Designing a minibinder against a DUF1579 domain-containing protein

The target, a DUF1579 domain-containing protein from Actinoallomurus iriomotensis: MADVGDDMSDERAALNRRRLLRTGAVAAPAGLAATLLGGLAASADAETDTSGSLVGSWAVTITFPGSTQESERGLFAFMPGGVIIETNTRSKYPGIGSWRMTGASTFAFVFREQAFDATGAYVGEIHVAQTGRLTSSTAFTCDGTGTIHDPSGNPVTTVTSHGDAVRYTTADTT

The starting binder, 64 residues long: MQEFKFTGFTEEKIREVFKENFGNEFTVYFIDSDDDETKSVVINDEKDITPDEVFEIIAELRSN

This is the structural model for those sequences.
Amino acid sequence: MADVGDDMSDERAALNRRRLLRTGAVAAPAGLAATLLGGLAASADAETDTSGSLVGSWAVTITFPGSTQESERGLFAFMPGGVIIETNTRSKYPGIGSWRMTGASTFAFVFREQAFDATGAYVGEIHVAQTGRLTSSTAFTCDGTGTIHDPSGNPVTTVTSHGDAVRYTTADTT
Amino acid sequence: MQEFKFTGFTEEKIREVFKENFGNEFTVYFIDSDDDETKSVVINDEKDITPDEVFEIIAELRSN
């Protein structure tokens, strides 16, 4: 399950395990996740439950397990009504998507970011799908994938990612 | 190891674009794919191609 026990000395083994899981997951990809997530629109009480609530603003460190890709810093906004907007240090354009709680402290979200080349031509987009868990009222972790699509909507490749997030609020004046 | 699918291009064109962007840094292998128009590509995994680099490849494939 979320058995990370994460032995840095076992980096090779973790990479091989991730590749095997990724291969299996690719067989039932975004279509299954979209079906499970897209049918639910929950908006009640999110605004009134500040402990254990995902609603709000988060600073996210995004890492890429098993990859040489450098980490990214993201800013994620989860709004009442199930909309997420995110930015990050890699992409020029924000991602827009949907989120929902899947349990008392667990959640799922998806978003899409459009990509453009140096001339301003559309070159595709990345579709991100993540599941995660609130580890406290001010922290969460998440794991999932990003799938790059070409301008015609064909999938090109999938990247695995991990996020570690800390909430920020108006009390953070520094 | 990374896997890519490119639709609507020949193996020759895909090799050309990878060589133009990366020289001999990667060895490009083609594996079986689900249809004739989609090429399934694998590269060795000493160094990963980043998402921005993938979008650059997509842009060059479509401009050539």

The binder's first strand runs along target residues Asn154 to Thr157. Its second helix lies across a largely nonpolar patch that includes target Ala115, Val123, Ile148 and Pro151, with Arg90 to one side. The loop before that helix meets target Ser67 and Thr68. All structures and binding outcomes here are computed, and none has been tested by experiment. The starting binder serves as the best design so far until a variant outperforms it.

1. Does predicted binding rise after E3K+F6H? No, it falls sharply, and no reliable pose emerges. In the starting binder, Glu3 hydrogen-bonds to target Thr157 through its backbone, while Phe6 rests against target Val156. The more polar histidine may suit that valine poorly, but its effect cannot be separated from the charge reversal at position 3.

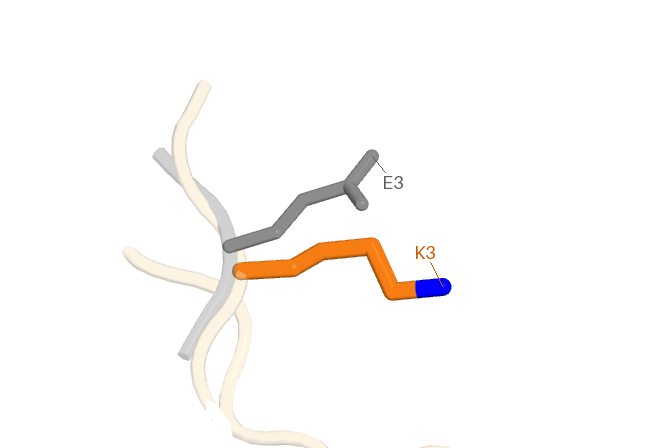
Close-up of E3K, with the old side chain gray and the new one orange; target residues, blue in these views, are too distant to appear here. These views use one predicted model apiece and draw its polar contacts as dashes; the text follows the consensus of the predictions, so the two can differ.

2. True or false: would T27E+P51F+E53D boost predicted affinity? False; it goes down. Binder Pro51 touches target Gln69, Arg90 and Ile148. Phenylalanine gives up Gln69 and reaches Phe64, Ile126 and Val159, while the binder shifts and its Phe55 also meets target Ile126. The ring may be too bulky to sit comfortably, although the other two substitutions, which make no lasting target contact, could also matter.

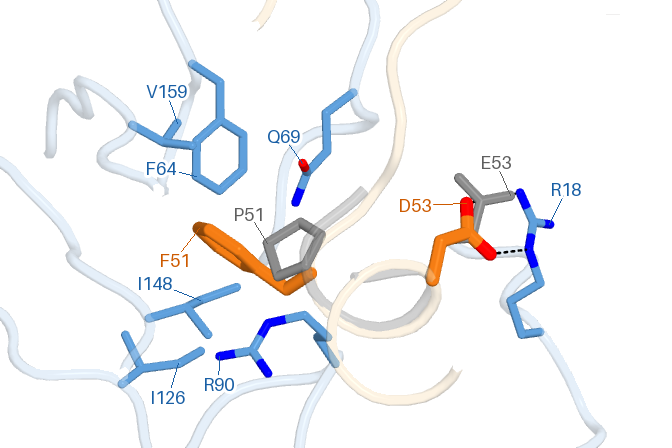
P51F and E53D, with target residues including Phe64, Arg90, Ile126 and Ile148.

3. Would E3I+I58M+R62M change how strongly the binder is predicted to bind? No, it binds about the same. Binder Ile3 keeps the backbone bond to target Thr157. Met58 trades target Pro151 for Ile148 and Val156, and Met62 holds Pro151 while adding Val123. As the pose shifts, binder Val54 loses target Thr157 and binder Ala59 loses target Val123, so gains and losses may cancel.

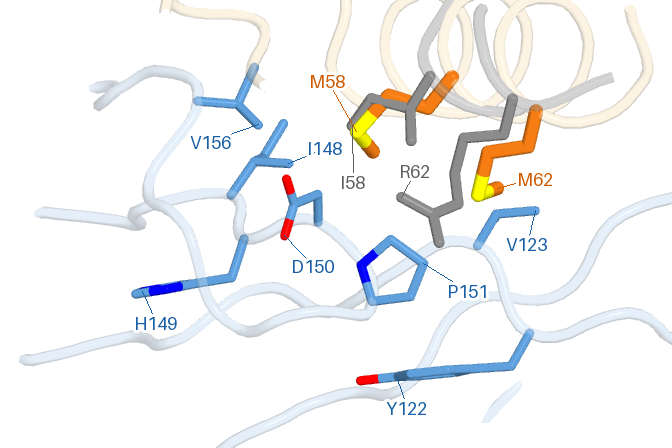
I58M and R62M near target Val123, Ile148, Asp150, Pro151 and Val156.

4. Is predicted binding impaired by D52Y+I58L+A59M? Yes, it is. Binder Asp52 forms a salt bridge with target Arg90, whereas the uncharged tyrosine finds no stable partner. Leu58 exchanges target Pro151 for Val156, and Met59 adds target Asp117. In the shifted pose, binder Arg62 also leaves Pro151, bonding instead to target Asp117 and the Tyr122 backbone. These new contacts apparently fail to repay the losses.

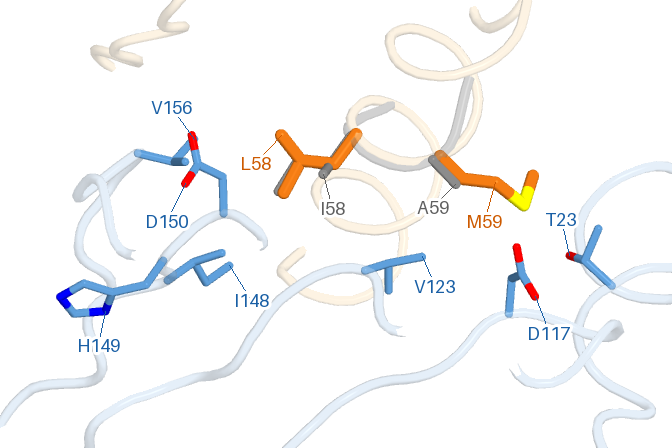
I58L and A59M near target Asp117, Val123, Asp150 and Val156, with the old binder laid onto the new pose.

5. Is the E3L+K47R+F55Y variant predicted to be a better binder than the best design so far? No, it is far poorer, with no dependable pose. Before the change, binder Glu3 bonds to target Thr157 through its backbone, Lys47 only grazes target Thr68, and Phe55 covers target Ala115, Val123, Gly124, Glu125 and Ile148. Without new contacts to compare, the fall cannot be assigned to any one substitution.

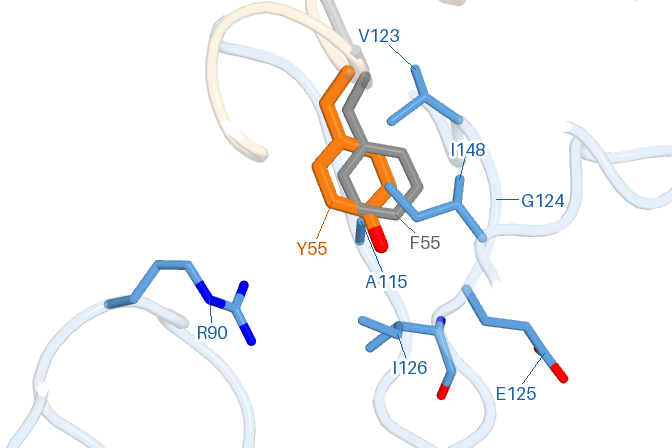
F55Y near target Ala115, Val123, Ile126 and Ile148, with the variant laid onto the earlier design's pose.

6. Would K47H+D52Y count as affinity-maturing in the model? No, it erodes predicted affinity. Binder His47 loses the faint touch on target Thr68. Tyr52 lies against target Ala27, Pro29 and Arg90 but cannot form a salt bridge, and the shifted pose brings binder Phe55 to target Ile126. Both variants carrying D52Y fare worse, which suggests that Arg90 prefers an acidic partner.

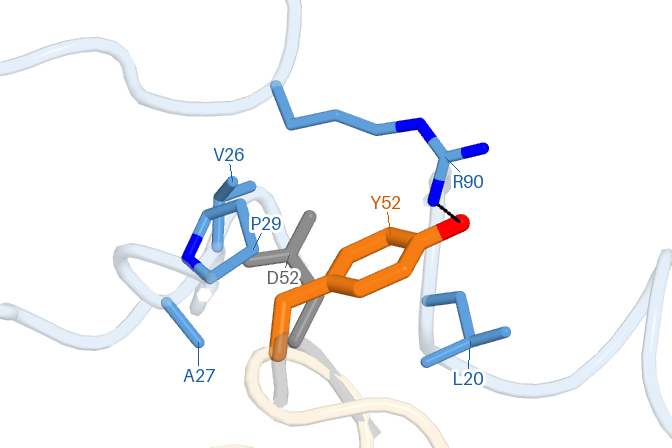
D52Y near target Ala27, Pro29 and Arg90, with the old binder laid onto the new pose.

7. Does predicted binding rise after P51I+F55Y? Yes, it rises. Binder Ile51 keeps the proline's partners, adds target Phe64 and Val159, and hydrogen-bonds to target Gln69 through its backbone. Tyr55 retains the phenylalanine's contacts and adds a hydrogen bond to the target Ile126 backbone. The pose shifts, and binder Phe4 loses target Val156. A branched aliphatic side chain plausibly fills the hollow at position 51 better than proline, though the two substitutions are not tested apart. Both are carried forward in the new best design so far.

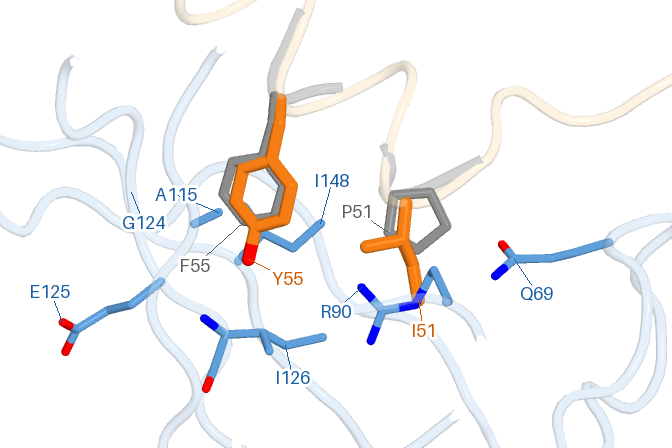
F55Y and P51I among target residues including Gln69, Arg90, Ile126 and Ile148.

8. True or false: would F4L+D48S+T50Q boost predicted affinity? False; it stays level, and the variant is set aside. Binder Leu4 touches target Val156 as well as Thr157. Ser48 preserves the aspartate's hydrogen bonds to target Ser67 and Thr68, so a negative charge seems unnecessary there. Gln50 still touches target Gln69 and adds bonds to the Thr68 and Glu70 backbones, without any net benefit.

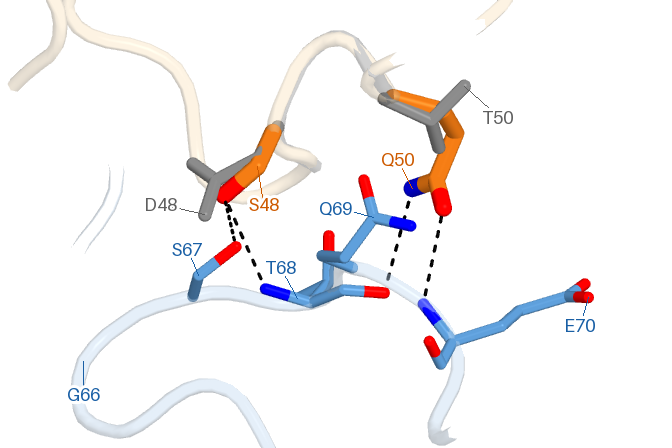
D48S and T50Q beside the target stretch from Gly66 to Glu70.

9. Would K5N+N21L+V54T change how strongly the binder is predicted to bind? Yes, it binds more strongly. Binder Asn5 keeps the lysine's backbone pairing with target Val156. Position 21, in the first helix, has no lasting target contact before or after. Thr54 stays against target Ile148 but loses the valine's contact with Thr157. The contacts do not explain the gain. All three substitutions join the best design so far.

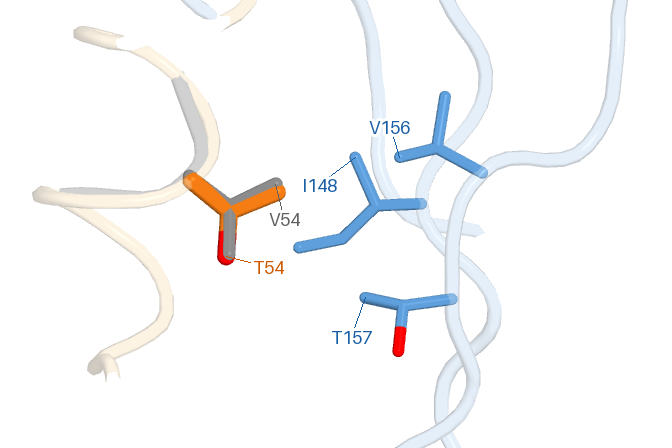
V54T near target Ile148, Val156 and Thr157, with the old binder laid onto the new pose.

10. Is predicted binding impaired by Y55F+E60K+R62Y? No, it is preserved, though not improved. Binder Phe55 keeps the ring's contacts but loses the bond to the target Ile126 backbone, a residue that binder Ile51 now touches. Tyr62 stays on target Pro151 and adds hydrogen bonds to Asp150 and Ser152, while position 60 remains uninvolved. Either the hydroxyl at 55 matters little or the new contacts compensate.

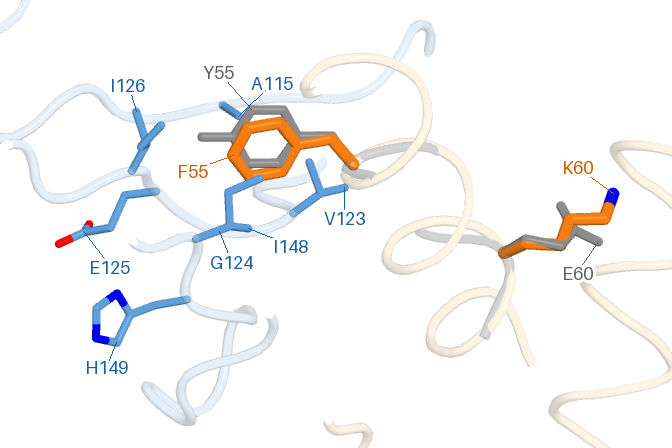
Y55F and E60K with target residues including Ala115, Val123, Ile126 and Ile148, with the old binder laid onto the new pose.

11. Is the I51Y+I58L variant predicted to be a better binder than the best design so far? No, it is poorer. Binder Tyr51 gains hydrogen bonds to target Glu72 and Ser91 but abandons the nonpolar Ile148 and Val159. Leu58 lacks the isoleucine's contact with target Pro151. Together with variant 2, this hints that aromatic rings fit position 51 poorly, although I58L may share the cost.

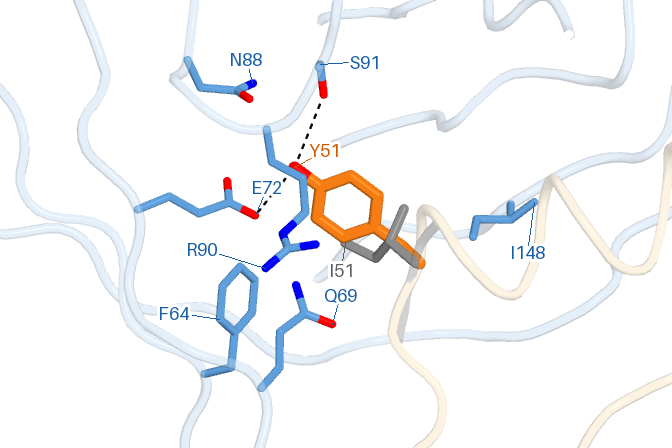
I51Y among target residues including Phe64, Glu72, Arg90, Ser91 and Ile148.

12. Would E3D+N5F count as affinity-maturing in the model? No, predicted affinity stays flat, so neither substitution is kept. Binder Asp3 still bonds to target Thr157, and Phe5 still pairs with target Val156. Both positions use their backbones for these bonds, which probably explains why even a large change of side chain at position 5 is tolerated.

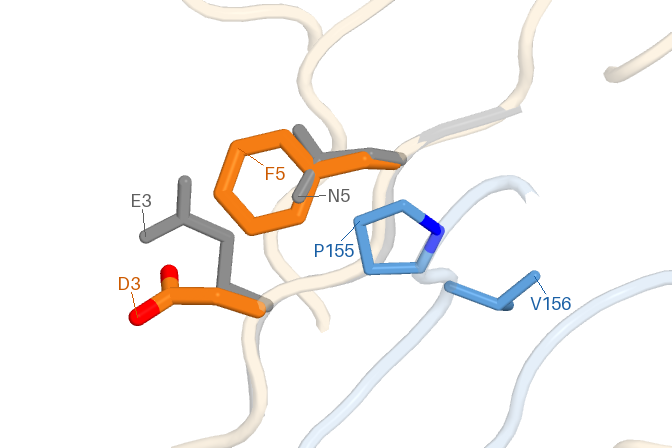
E3D and N5F near target Pro155 and Val156.

13. Does predicted binding rise after E3M+F6P+I58L? No, it drops steeply, and the model cannot place the binder with confidence. The replaced residues contact target Thr157 (from Glu3), Val156 (from Phe6), and Asp150, Pro151 and Val156 (from Ile58). Proline removes both an aromatic ring and a backbone hydrogen-bond donor, so it may disrupt the binder's strand, but it is not tested alone.

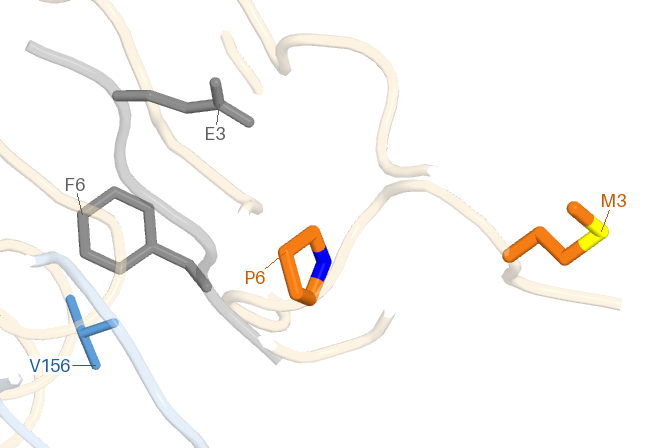
E3M and F6P near target Val156, with the variant laid onto the earlier design's pose.

14. True or false: would R62F+S63D boost predicted affinity? False; it stays level, and the best design so far stands. Binder Phe62 keeps the arginine's contact with target Pro151 and adds Asp150, while position 63 makes no lasting contact either way. The end of the helix seems to accept various large side chains that can lie against the proline.

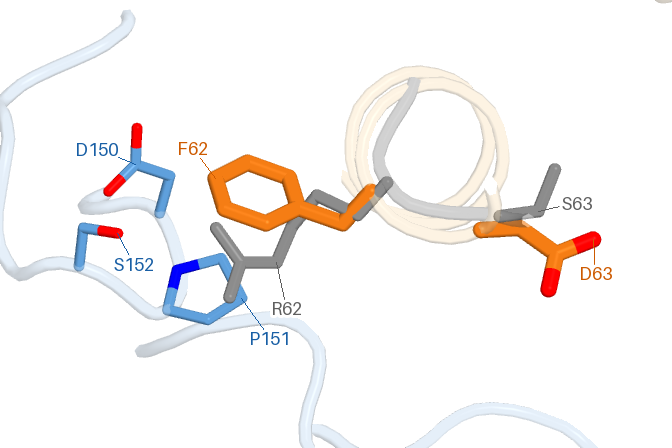
R62F and S63D near target Asp150, Pro151 and Ser152, with the old binder laid onto the new pose.

15. Would N5L+Y55R+I58Y change how strongly the binder is predicted to bind? Yes, it binds far more weakly. Where binder Tyr55 makes broad contact, arginine only brushes target Ala115, Val123 and Ile126. Leu5 adds target Pro155, and Tyr58 adds a hydrogen bond to target Asp150. However, the pose shifts, pulling binder Ile51 off target Phe64 and binder Ala59 off target Val123. The likeliest cause is a flexible, charged side chain replacing a ring on a largely nonpolar surface.

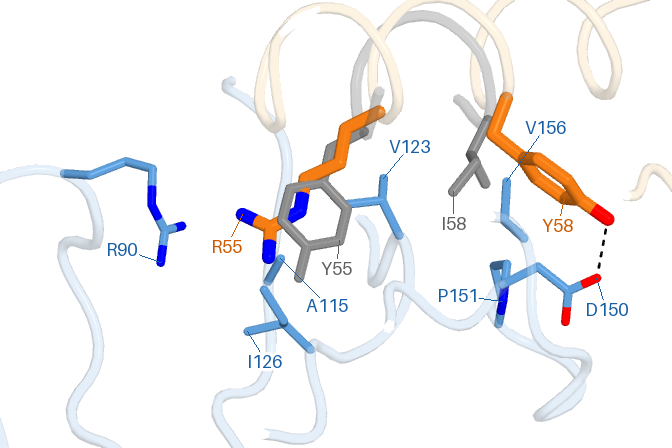
Y55R and I58Y with target residues including Ala115, Val123, Ile126, Asp150 and Pro151.

16. Is predicted binding impaired by F4A+L21F? Yes, it is. Binder Phe4 rests on target Thr157, whereas alanine scarcely reaches Thr157 or Val156. Phe21, like the leucine, has no lasting target contact. The pose shifts, binder Asp48 rearranges its bonding to target Thr68, and binder Asp52 loses its salt bridge to target Arg90. Position 4 may need bulk to seat the binder, though an effect of L21F on the fold is also possible.

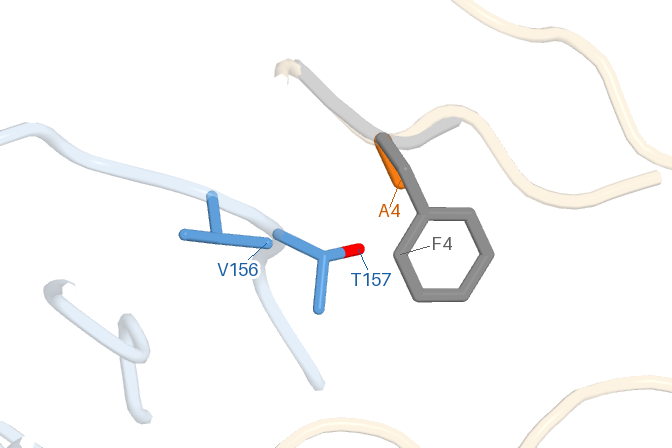
F4A beside target Val156 and Thr157.

17. Is the E3R+F6A+E56N variant predicted to be a better binder than the best design so far? No, it is much poorer. Binder Arg3 keeps the backbone bond to target Thr157, and position 56 stays out of contact. Ala6 no longer reaches target Val156, and binder Thr7 loses target Asn154, although binder Asn5 gains contacts with target Pro155 and Val156. Every variant that replaces Phe6 fares far worse, which points to its ring, but each also alters Glu3.

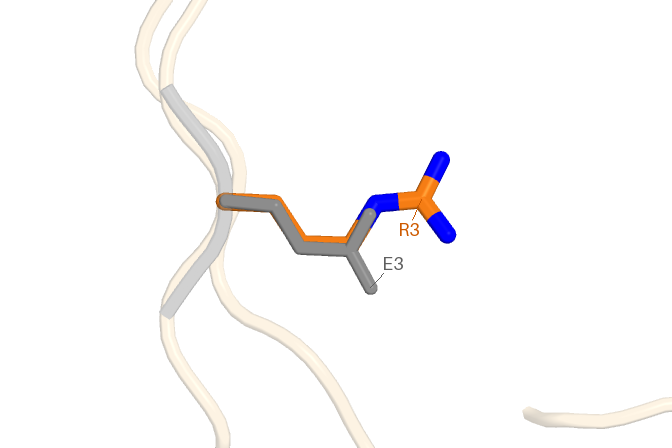
E3R, with no target residue close enough to be drawn.

The best design overall is variant 9, which carries K5N+N21L+P51I+V54T+F55Y. It has a confidently modelled interface and is predicted to bind far better than the starting binder.

Its sequence is: MQEFNFTGFTEEKIREVFKELFGNEFTVYFIDSDDDETKSVVINDEKDITIDETYEIIAELRSN

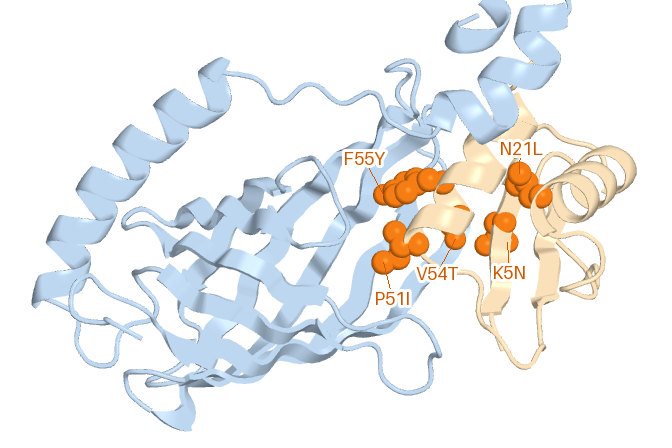
The whole final complex, with the target pale blue, the binder pale orange, and side chains that differ from the start shown as orange spheres.

Against this target, the predictions favor a binder strand paired with target Val156 and Thr157 through the backbones of positions 3 and 5. The strand does best with a bulky nonpolar residue at 4 and phenylalanine at 6. Position 5 accepts varied side chains. Position 3 tolerates aspartate or isoleucine, while lysine, arginine, leucine and methionine appear there only in much poorer variants. In the loop, aspartate or serine at 48 can bond to target Ser67 and Thr68.

On the helix, the predictions favor isoleucine at 51 against target Phe64, Ile148 and Val159, aspartate at 52 facing target Arg90, and tyrosine or phenylalanine at 55 over target Ala115, Val123 and Ile148. Isoleucine or methionine suits 58, and several large side chains can cover target Pro151 from 62. Asn5, Leu21 and Thr54 help as a set, for reasons the contacts leave open.

The predictions argue against replacing Phe6, shrinking position 4, or placing an aromatic ring at 51, tyrosine at 52, arginine at 55 or leucine at 58. Each warning is an inference from variants with several substitutions. Extra hydrogen bonds alone do not reliably improve predicted binding, particularly when they displace nonpolar packing.